Shaping a nanobody against CseB

How does a binder cover a greasy patch bordered by charges? This site on the transcriptional regulatory protein CseB offers nonpolar side chains on helices and a neighboring loop, with aspartates, an arginine and a lysine around them. Burying nonpolar surface is generally favorable, but taking water away from a charge is costly unless a partner replaces it.

The CseB sequence: MAEHTHVLFVEDDDVIREATQLALERDGFEVTAMPDGLSGLEAFRTNRPDIALLDVMVPGLDGVSLCRRIRDESTVPVIMLSARADSIDVVLGLEAGADDYVTKPFDGAVLVARIRAVLRRFGHASGPGSAAPAAEQDQSPDGGVLSFGDLEIDTEGMEVRRGGEPVALTPTEMRLLLEFSSAPGTVLSRDKLLERVWDYGWGGDTRVVDVHVQRLRTKVGQDRIETVRGFGYKLKA

The starting nanobody: QLQLVESGGGLVQAGGSMRLSCAASRNIESYNFGWHRQAPGKQRELVAKIEGGSIYYADSVKGRFTISRDNTKNTVYLQMNSLKVEDTAVYYCAAYFMWAGLDYWGQGTQVTVSS

Here is the predicted structure of the unmutated complex.
Amino acid sequence: MAEHTHVLFVEDDDVIREATQLALERDGFEVTAMPDGLSGLEAFRTNRPDIALLDVMVPGLDGVSLCRRIRDESTVPVIMLSARADSIDVVLGLEAGADDYVTKPFDGAVLVARIRAVLRRFGHASGPGSAAPAAEQDQSPDGGVLSFGDLEIDTEGMEVRRGGEPVALTPTEMRLLLEFSSAPGTVLSRDKLLERVWDYGWGGDTRVVDVHVQRLRTKVGQDRIETVRGFGYKLKA
Amino acid sequence: QLQLVESGGGLVQAGGSMRLSCAASRNIESYNFGWHRQAPGKQRELVAKIEGGSIYYADSVKGRFTISRDNTKNTVYLQMNSLKVEDTAVYYCAAYFMWAGLDYWGQGTQVTVSS
Repeated sequence: MAEHTHVLFVEDDDVIREATQLALERDGFEVTAMPDGLSGLEAFRTNRPDIALLDVMVPGLDGVSLCRRIRDESTVPVIMLSARADSIDVVLGLEAGADDYVTKPFDGAVLVARIRAVLRRFGHASGPGSAAPAAEQDQSPDGGVLSFGDLEIDTEGMEVRRGGEPVALTPTEMRLLLEFSSAPGTVLSRDKLLERVWDYGWGGDTRVVDVHVQRLRTKVGQDRIETVRGFGYKLKA
Repeated sequence: QLQLVESGGGLVQAGGSMRLSCAASRNIESYNFGWHRQAPGKQRELVAKIEGGSIYYADSVKGRFTISRDNTKNTVYLQMNSLKVEDTAVYYCAAYFMWAGLDYWGQGTQVTVSS
């Protein structure tokens, strides 16, 4: 799988584009590199990648707008590349549907680690009790399906329904929902969510969590995930 | 292509100050930069580097030299204070793209410190 992982990379600086493509190819990725947003969108539609890496500042269709266009058609993982961590563009990219961001100039090992974190398979590999909550909390006669009001989470099929209607989640949104559903009623801190969902080390950017929680609320219900001020978030049991 | 052009070198007396500039041909915000120098008969050595949010200085210049950048002007600077005769060298600006091993070098500018 990793040897055939296809990356769409959109970057207008020819030095950065070539160097990044070569580095990713050395790590076993297949890379399609495009110099602008419109060619990036065309490439996405022609040969759907496993993940897109989008520089924010590209000609024509900018990276945030491109992310929105990709989200109109798919849940393919997106990582934004931004020159500044404190830029409004980071928040706008995350709100547009990006799974994560990386600041430029970037370390190739960091970029590869973020790609691998976003692409990792779903599962509750956290400590004792994580695997058990789905089975212990199954209130559905179907088995393996968790129910919270009109929200149904099929952990085996990786499907989510709200009021019987399918809900399309990005892989990161699904991972976040699964973390909450594994411990309903338990407050999960922003740092814990960063570590478990995004595979961040200590001191990561907790804005990534806040934006994703709001995105998840929009999809699964505004009242379903509670903010516990000063402590984190919890799924209402 | 990225091109780097150094300026600001010349003759200066010991104890004096000098500021070197390195103009880049494109937006530099996504690059790392460094200053190197090569004294007569010596190997080229790193003097100062900006790498992401981190700055490095060689021990021989700490407290006397300051590297900085102005992204709005696509320019990197080396402010050199309290200059010594042993600071005499050709000074080179270099741009790095972190993990790819690609280095871009300017032509160099001569700094001569007289006693």

All structures and binding outcomes here are computed, and none has experimental support. Each mutant is compared with its parent, the best design so far.

Q: Is it true that Ala100Trp, in the nanobody's CDR3 loop, would leave predicted binding unaffected?

A: No, predicted binding drops, so Ala100 stays. Neither parent nor mutant can be placed reliably on CseB, which leaves the cause unknown.

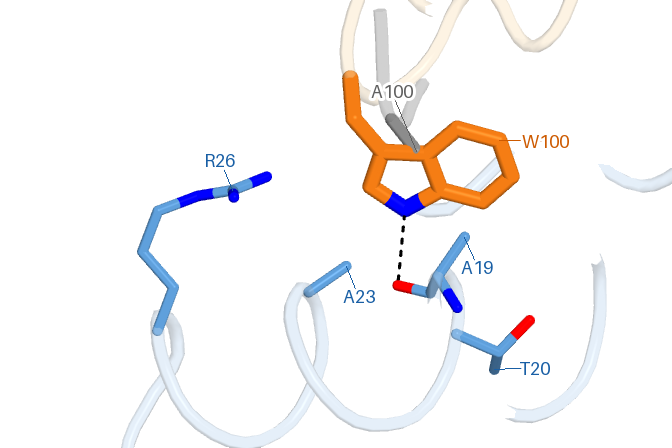
Ala100Trp near target Ala19, Thr20, Ala23 and Arg26, with the old side chain gray, the new one orange and target residues blue. In every panel, a dashed line is a polar contact in that particular model; the text follows the consensus of the predictions, so the two can differ.

Q: True or false: relative to the parent, Ser30Tyr in CDR1 would favor modelled binding.

A: False; it is predicted to disfavor binding, and Ser30 stays. Both complexes are too uncertain to show why.

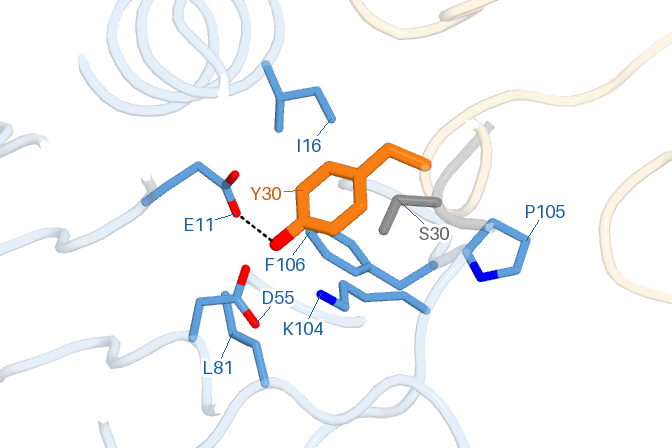
Ser30Tyr, with target residues including Ile16, Lys104 and Phe106.

Q: Assume Phe97His were introduced in CDR3. Is binding predicted to drop?

A: Yes, it is predicted to drop, and Phe97 remains. Histidine is smaller and more polar, but with no dependable geometry for either design, no contact can be blamed.

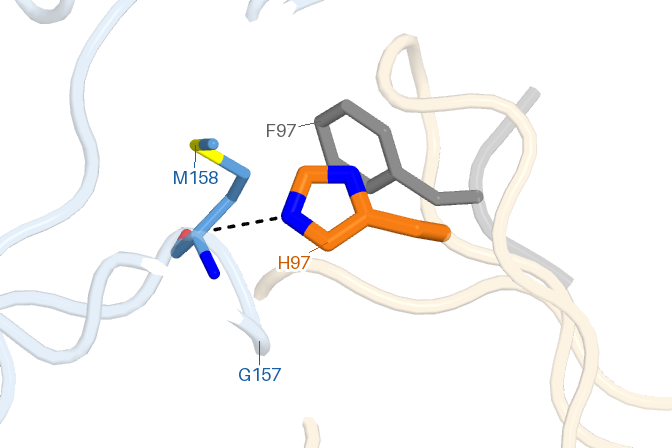
Phe97His near target Gly157 and Met158, with the old binder laid onto the new pose.

Q: Would Tyr31Asn + Tyr104Phe, in CDR1 and CDR3, leave predicted binding unchanged?

A: No, predicted binding falls, and neither replacement is kept. One removes a ring and the other a hydroxyl. Their effects cannot be separated, and the nanobody's placement is still unresolved.

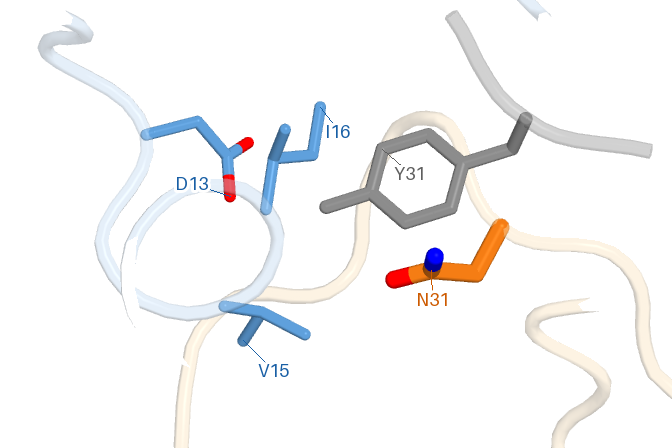
Tyr31Asn with target Asp13, Val15 and Ile16.

Q: True or false: Glu29Val in CDR1 would favor binding in the model.

A: True. Predicted binding improves, and this mutant becomes the parent. The nanobody now has a credible position, with its Val29 against target Ala83 and Lys104. A compact nonpolar side chain plausibly suits alanine's methyl group and lysine's hydrocarbon stem better than glutamate does.

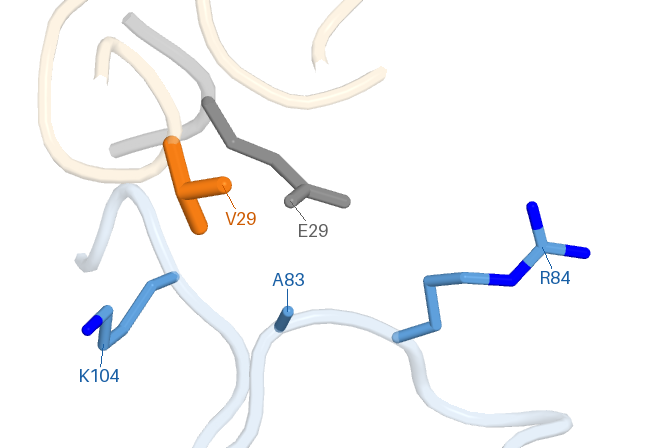
Glu29Val with target Ala83, Arg84 and Lys104.

Q: Suppose Tyr31Val is made in CDR1. Is binding predicted to drop?

A: Yes, a steep drop is predicted, and the parent stands. Its Tyr31 lies against target Asp13, Val15 and Ile16 and hydrogen-bonds to Asp13, whereas the mutant has no reliable placement. Short, branched valine probably cannot supply the reach and surface of an aromatic ring.

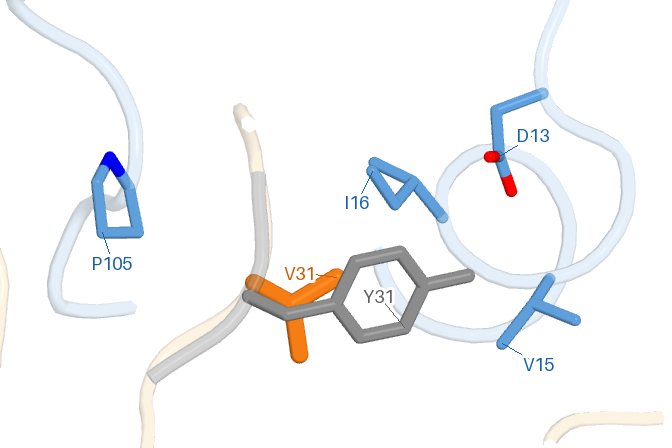
Tyr31Val with target Asp13, Val15, Ile16 and Pro105.

Q: Is it true that Met98Ser in CDR3 would make no difference to predicted binding?

A: No, predicted binding rises greatly, and Ser98 joins Val29 in the parent. Neither methionine nor serine touches CseB consistently, so contacts do not explain the gain. A small polar residue may suit the loop's shape or its exposure to water.

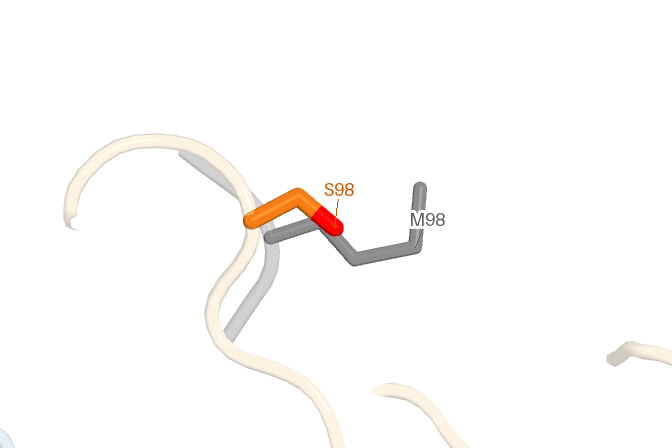
Met98Ser, with no target residue close enough to be drawn.

Q: True or false: Ala100Asp in CDR3 would strengthen predicted binding.

A: False; predicted binding is much weaker, so alanine is retained. Both side chains rest on target Ala19. The likely penalty is pressing a carboxylate against a methyl group, which cannot make up for the water it displaces.

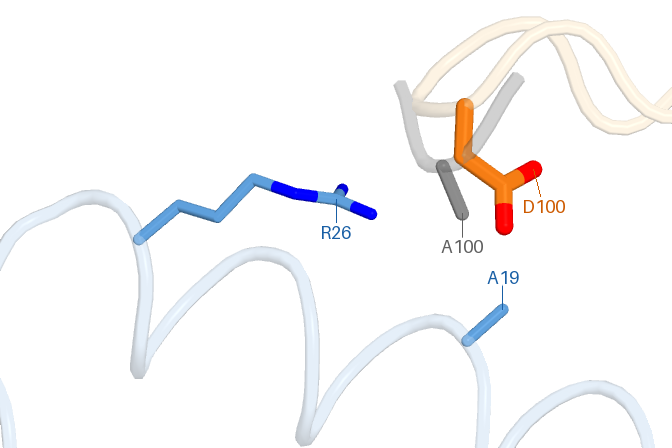
Ala100Asp with target Ala19 and Arg26.

Q: Assume the nanobody receives Tyr31Asp. Is binding expected to fall?

A: Yes, it is expected to fall sharply, and the replacement is discarded. The parent's contacts with target Asp13, Val15 and Ile16 give way to an uncertain complex. As with valine, the ring is gone, and the added negative charge may also repel target Asp13.

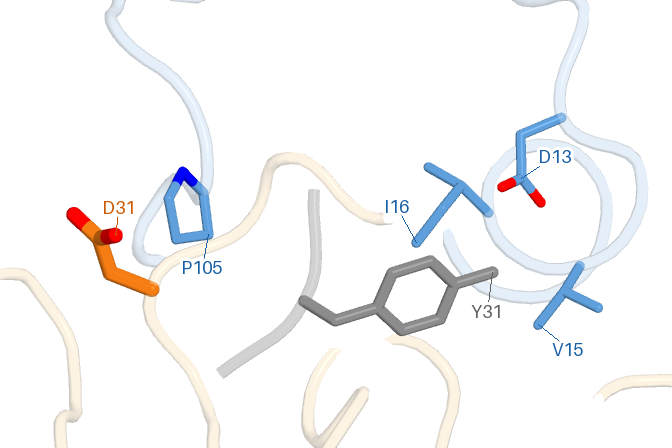
Tyr31Asp laid onto the earlier design's pose, with target Asp13, Val15, Ile16 and Pro105.

Q: Would Asn27Ile + Ser30Trp, both in CDR1, leave modelled binding as it is?

A: No, modelled binding drops heavily, and the parent is kept. Its Asn27 only grazes target Asp13, while its Ser30 sits against target Ile16 and hydrogen-bonds to target Lys104. The mutant cannot be positioned with confidence. Crowding by tryptophan is plausible, though neither replacement is tested alone.

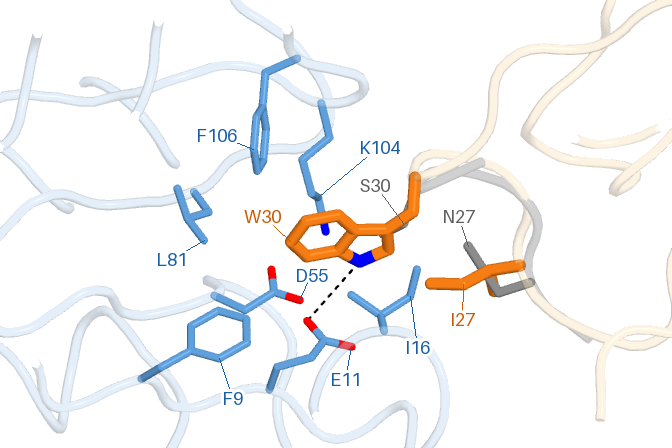
Asn27Ile + Ser30Trp, with target residues including Ile16, Leu81, Lys104 and Phe106.

Q: True or false: relative to the parent, Tyr31Phe + Phe33Val in CDR1 would favor predicted binding.

A: True. Predicted binding improves, and both are carried forward. Nanobody Phe31 keeps tyrosine's contact with target Ile16 but gives up Val15 and Asp13, including the hydrogen bond. Position 33 makes no lasting contact before or after.

Elsewhere, nanobody Trp99 gains a hydrogen bond to target Asp27, and nanobody Leu102 takes over from Tyr104 against target Val15. Nanobody Ser30 loses its hydrogen bond to target Lys104, and nanobody Phe97 leaves target Ala19. The hydroxyl at position 31 appears dispensable, but the credit belongs to the pair.

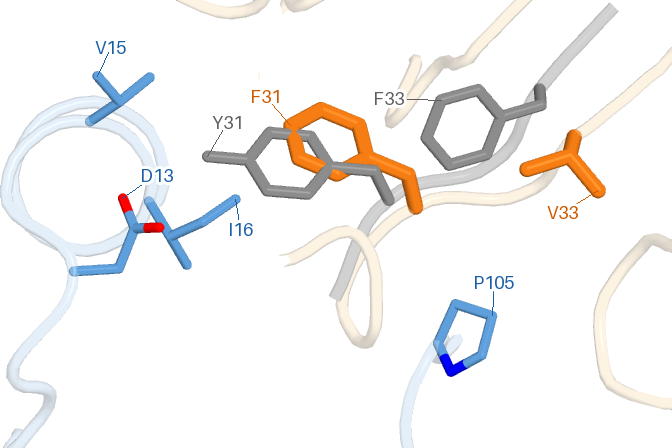
Tyr31Phe + Phe33Val with target Asp13, Val15, Ile16 and Pro105.

Q: Suppose Ser30Arg is introduced in CDR1. Is binding predicted to drop?

A: Yes, a large drop is predicted, so serine stays. Ser30 touches target Ile16, while arginine instead lies along target Asp14, Val15 and Glu18, forming salt bridges with both acids. Meanwhile, nanobody Arg26 loses its own bridge to Asp14. The new ion pairs apparently fail to repay the disruption of existing contacts.

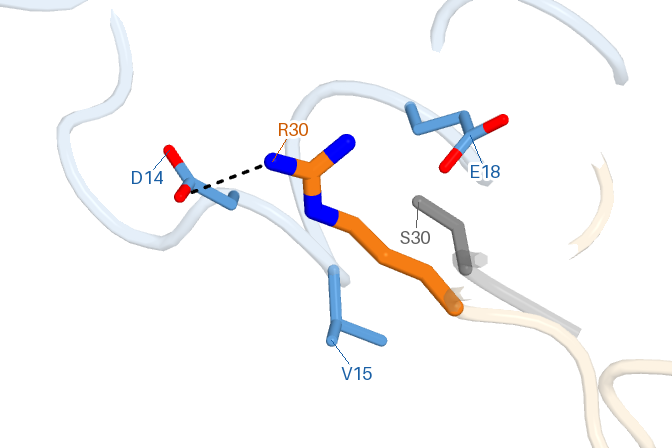
Ser30Arg with target Asp14, Val15 and Glu18, the old binder laid onto the new pose.

Q: Is it true that Trp99Val in CDR3 would leave computed binding unaffected?

A: No, computed binding is far weaker, and Trp99 is retained. Tryptophan spreads across target Thr20, Ala23, Leu24, Phe106, Gly108 and Leu111, with a backbone hydrogen bond to target Arg26 and a hydrogen bond to Asp27. Valine reaches only Thr20, Phe106 and Gly108. Nanobody Phe97 also shifts from target Phe106 to Ala19, and nanobody Leu102 loses target Val15 and Ala19. The broad indole seems both to fill this surface and to hold its neighbors in place.

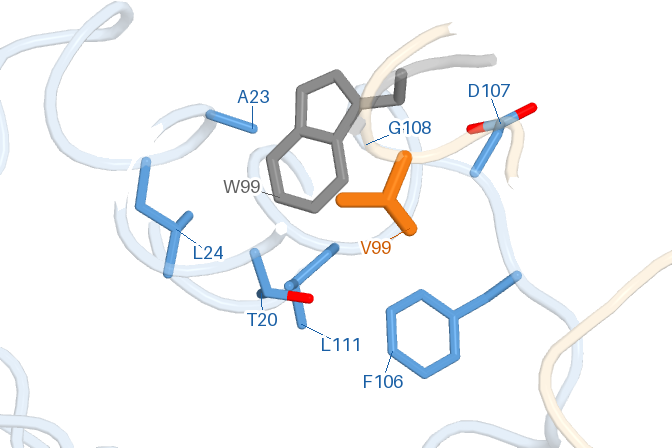
Trp99Val, with target residues including Thr20, Ala23, Leu24, Phe106 and Leu111.

Q: True or false: Asn32Met + Leu102Trp, in CDR1 and CDR3, would improve predicted binding.

A: False; the pair is predicted to disfavor binding strongly and is set aside. In the parent, Asn32 meets target Pro105 and Leu102 covers target Val15 and Ala19. The mutant has no trustworthy placement. Either larger side chain could be too bulky for its spot.

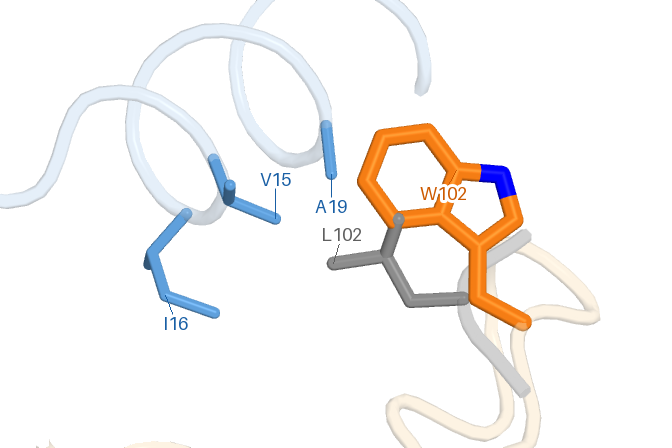
Leu102Trp with target Val15, Ile16 and Ala19.

Q: Assume Phe97Leu + Trp99Ser were made in CDR3. Is binding predicted to drop?

A: Yes, the predicted loss is severe, and the parent stands. Its Phe97 contacts target Ile16 and Phe106, and its Trp99 spans the patch around target Leu24 and Leu111. Without these rings, the model finds no convincing arrangement. Trp99Val suggests that losing tryptophan could suffice, leaving the effect of Phe97Leu unknown.

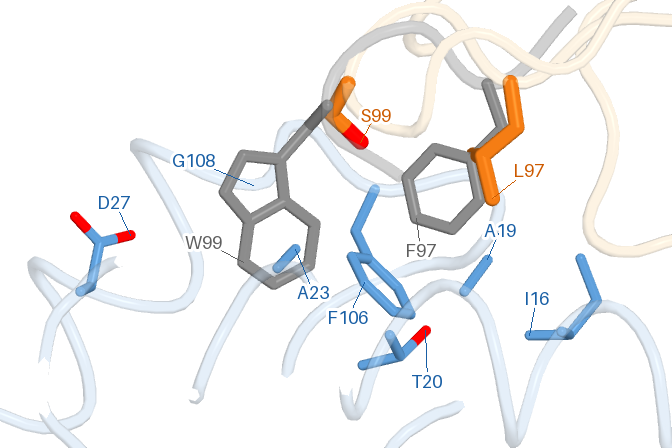
Phe97Leu + Trp99Ser, with target residues including Ile16, Thr20, Asp27 and Phe106.

The best design overall carries Glu29Val + Tyr31Phe + Phe33Val + Met98Ser. It has a confidently modelled interface and is predicted to bind far better than the start.

Its sequence: QLQLVESGGGLVQAGGSMRLSCAASRNIVSFNVGWHRQAPGKQRELVAKIEGGSIYYADSVKGRFTISRDNTKNTVYLQMNSLKVEDTAVYYCAAYFSWAGLDYWGQGTQVTVSS

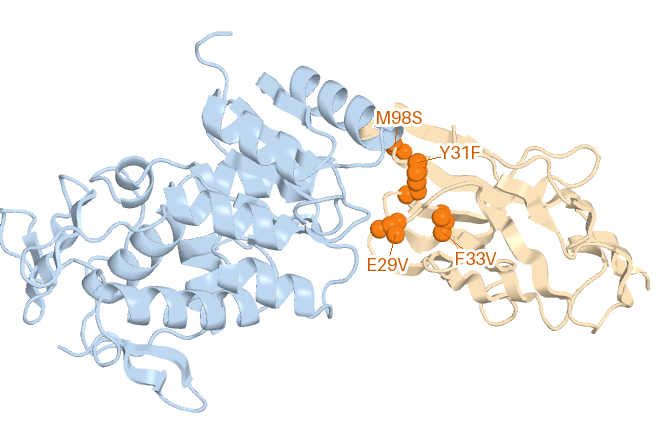
The whole final complex, with CseB pale blue, the nanobody pale orange and side chains that differ from the start as orange spheres.

Against CseB, the predictions favor a mostly nonpolar interface with polar partners at its edges. In CDR3, that means a broad tryptophan at 99 reaching target Leu24, Phe106 and Asp27, phenylalanine at 97 against target Ile16 and Phe106, and a small, neutral alanine at 100 against target Ala19, with Leu102 alongside. Serine is strongly preferred to methionine at 98, despite making no steady contact.

In CDR1, they favor valine at 29 against target Ala83, and a small serine at 30 and an aromatic ring at 31 against target Ile16, with Phe31 paired with Val33 faring best. Nanobody Asn32 meets target Pro105, while nanobody Arg26 forms salt bridges with target Asp13 and Asp14. The predictions argue against bulk at 30 or 100, negative charge at 29, 31 or 100, enlarging 32 and 102 together, and giving up the rings at 31 or 99.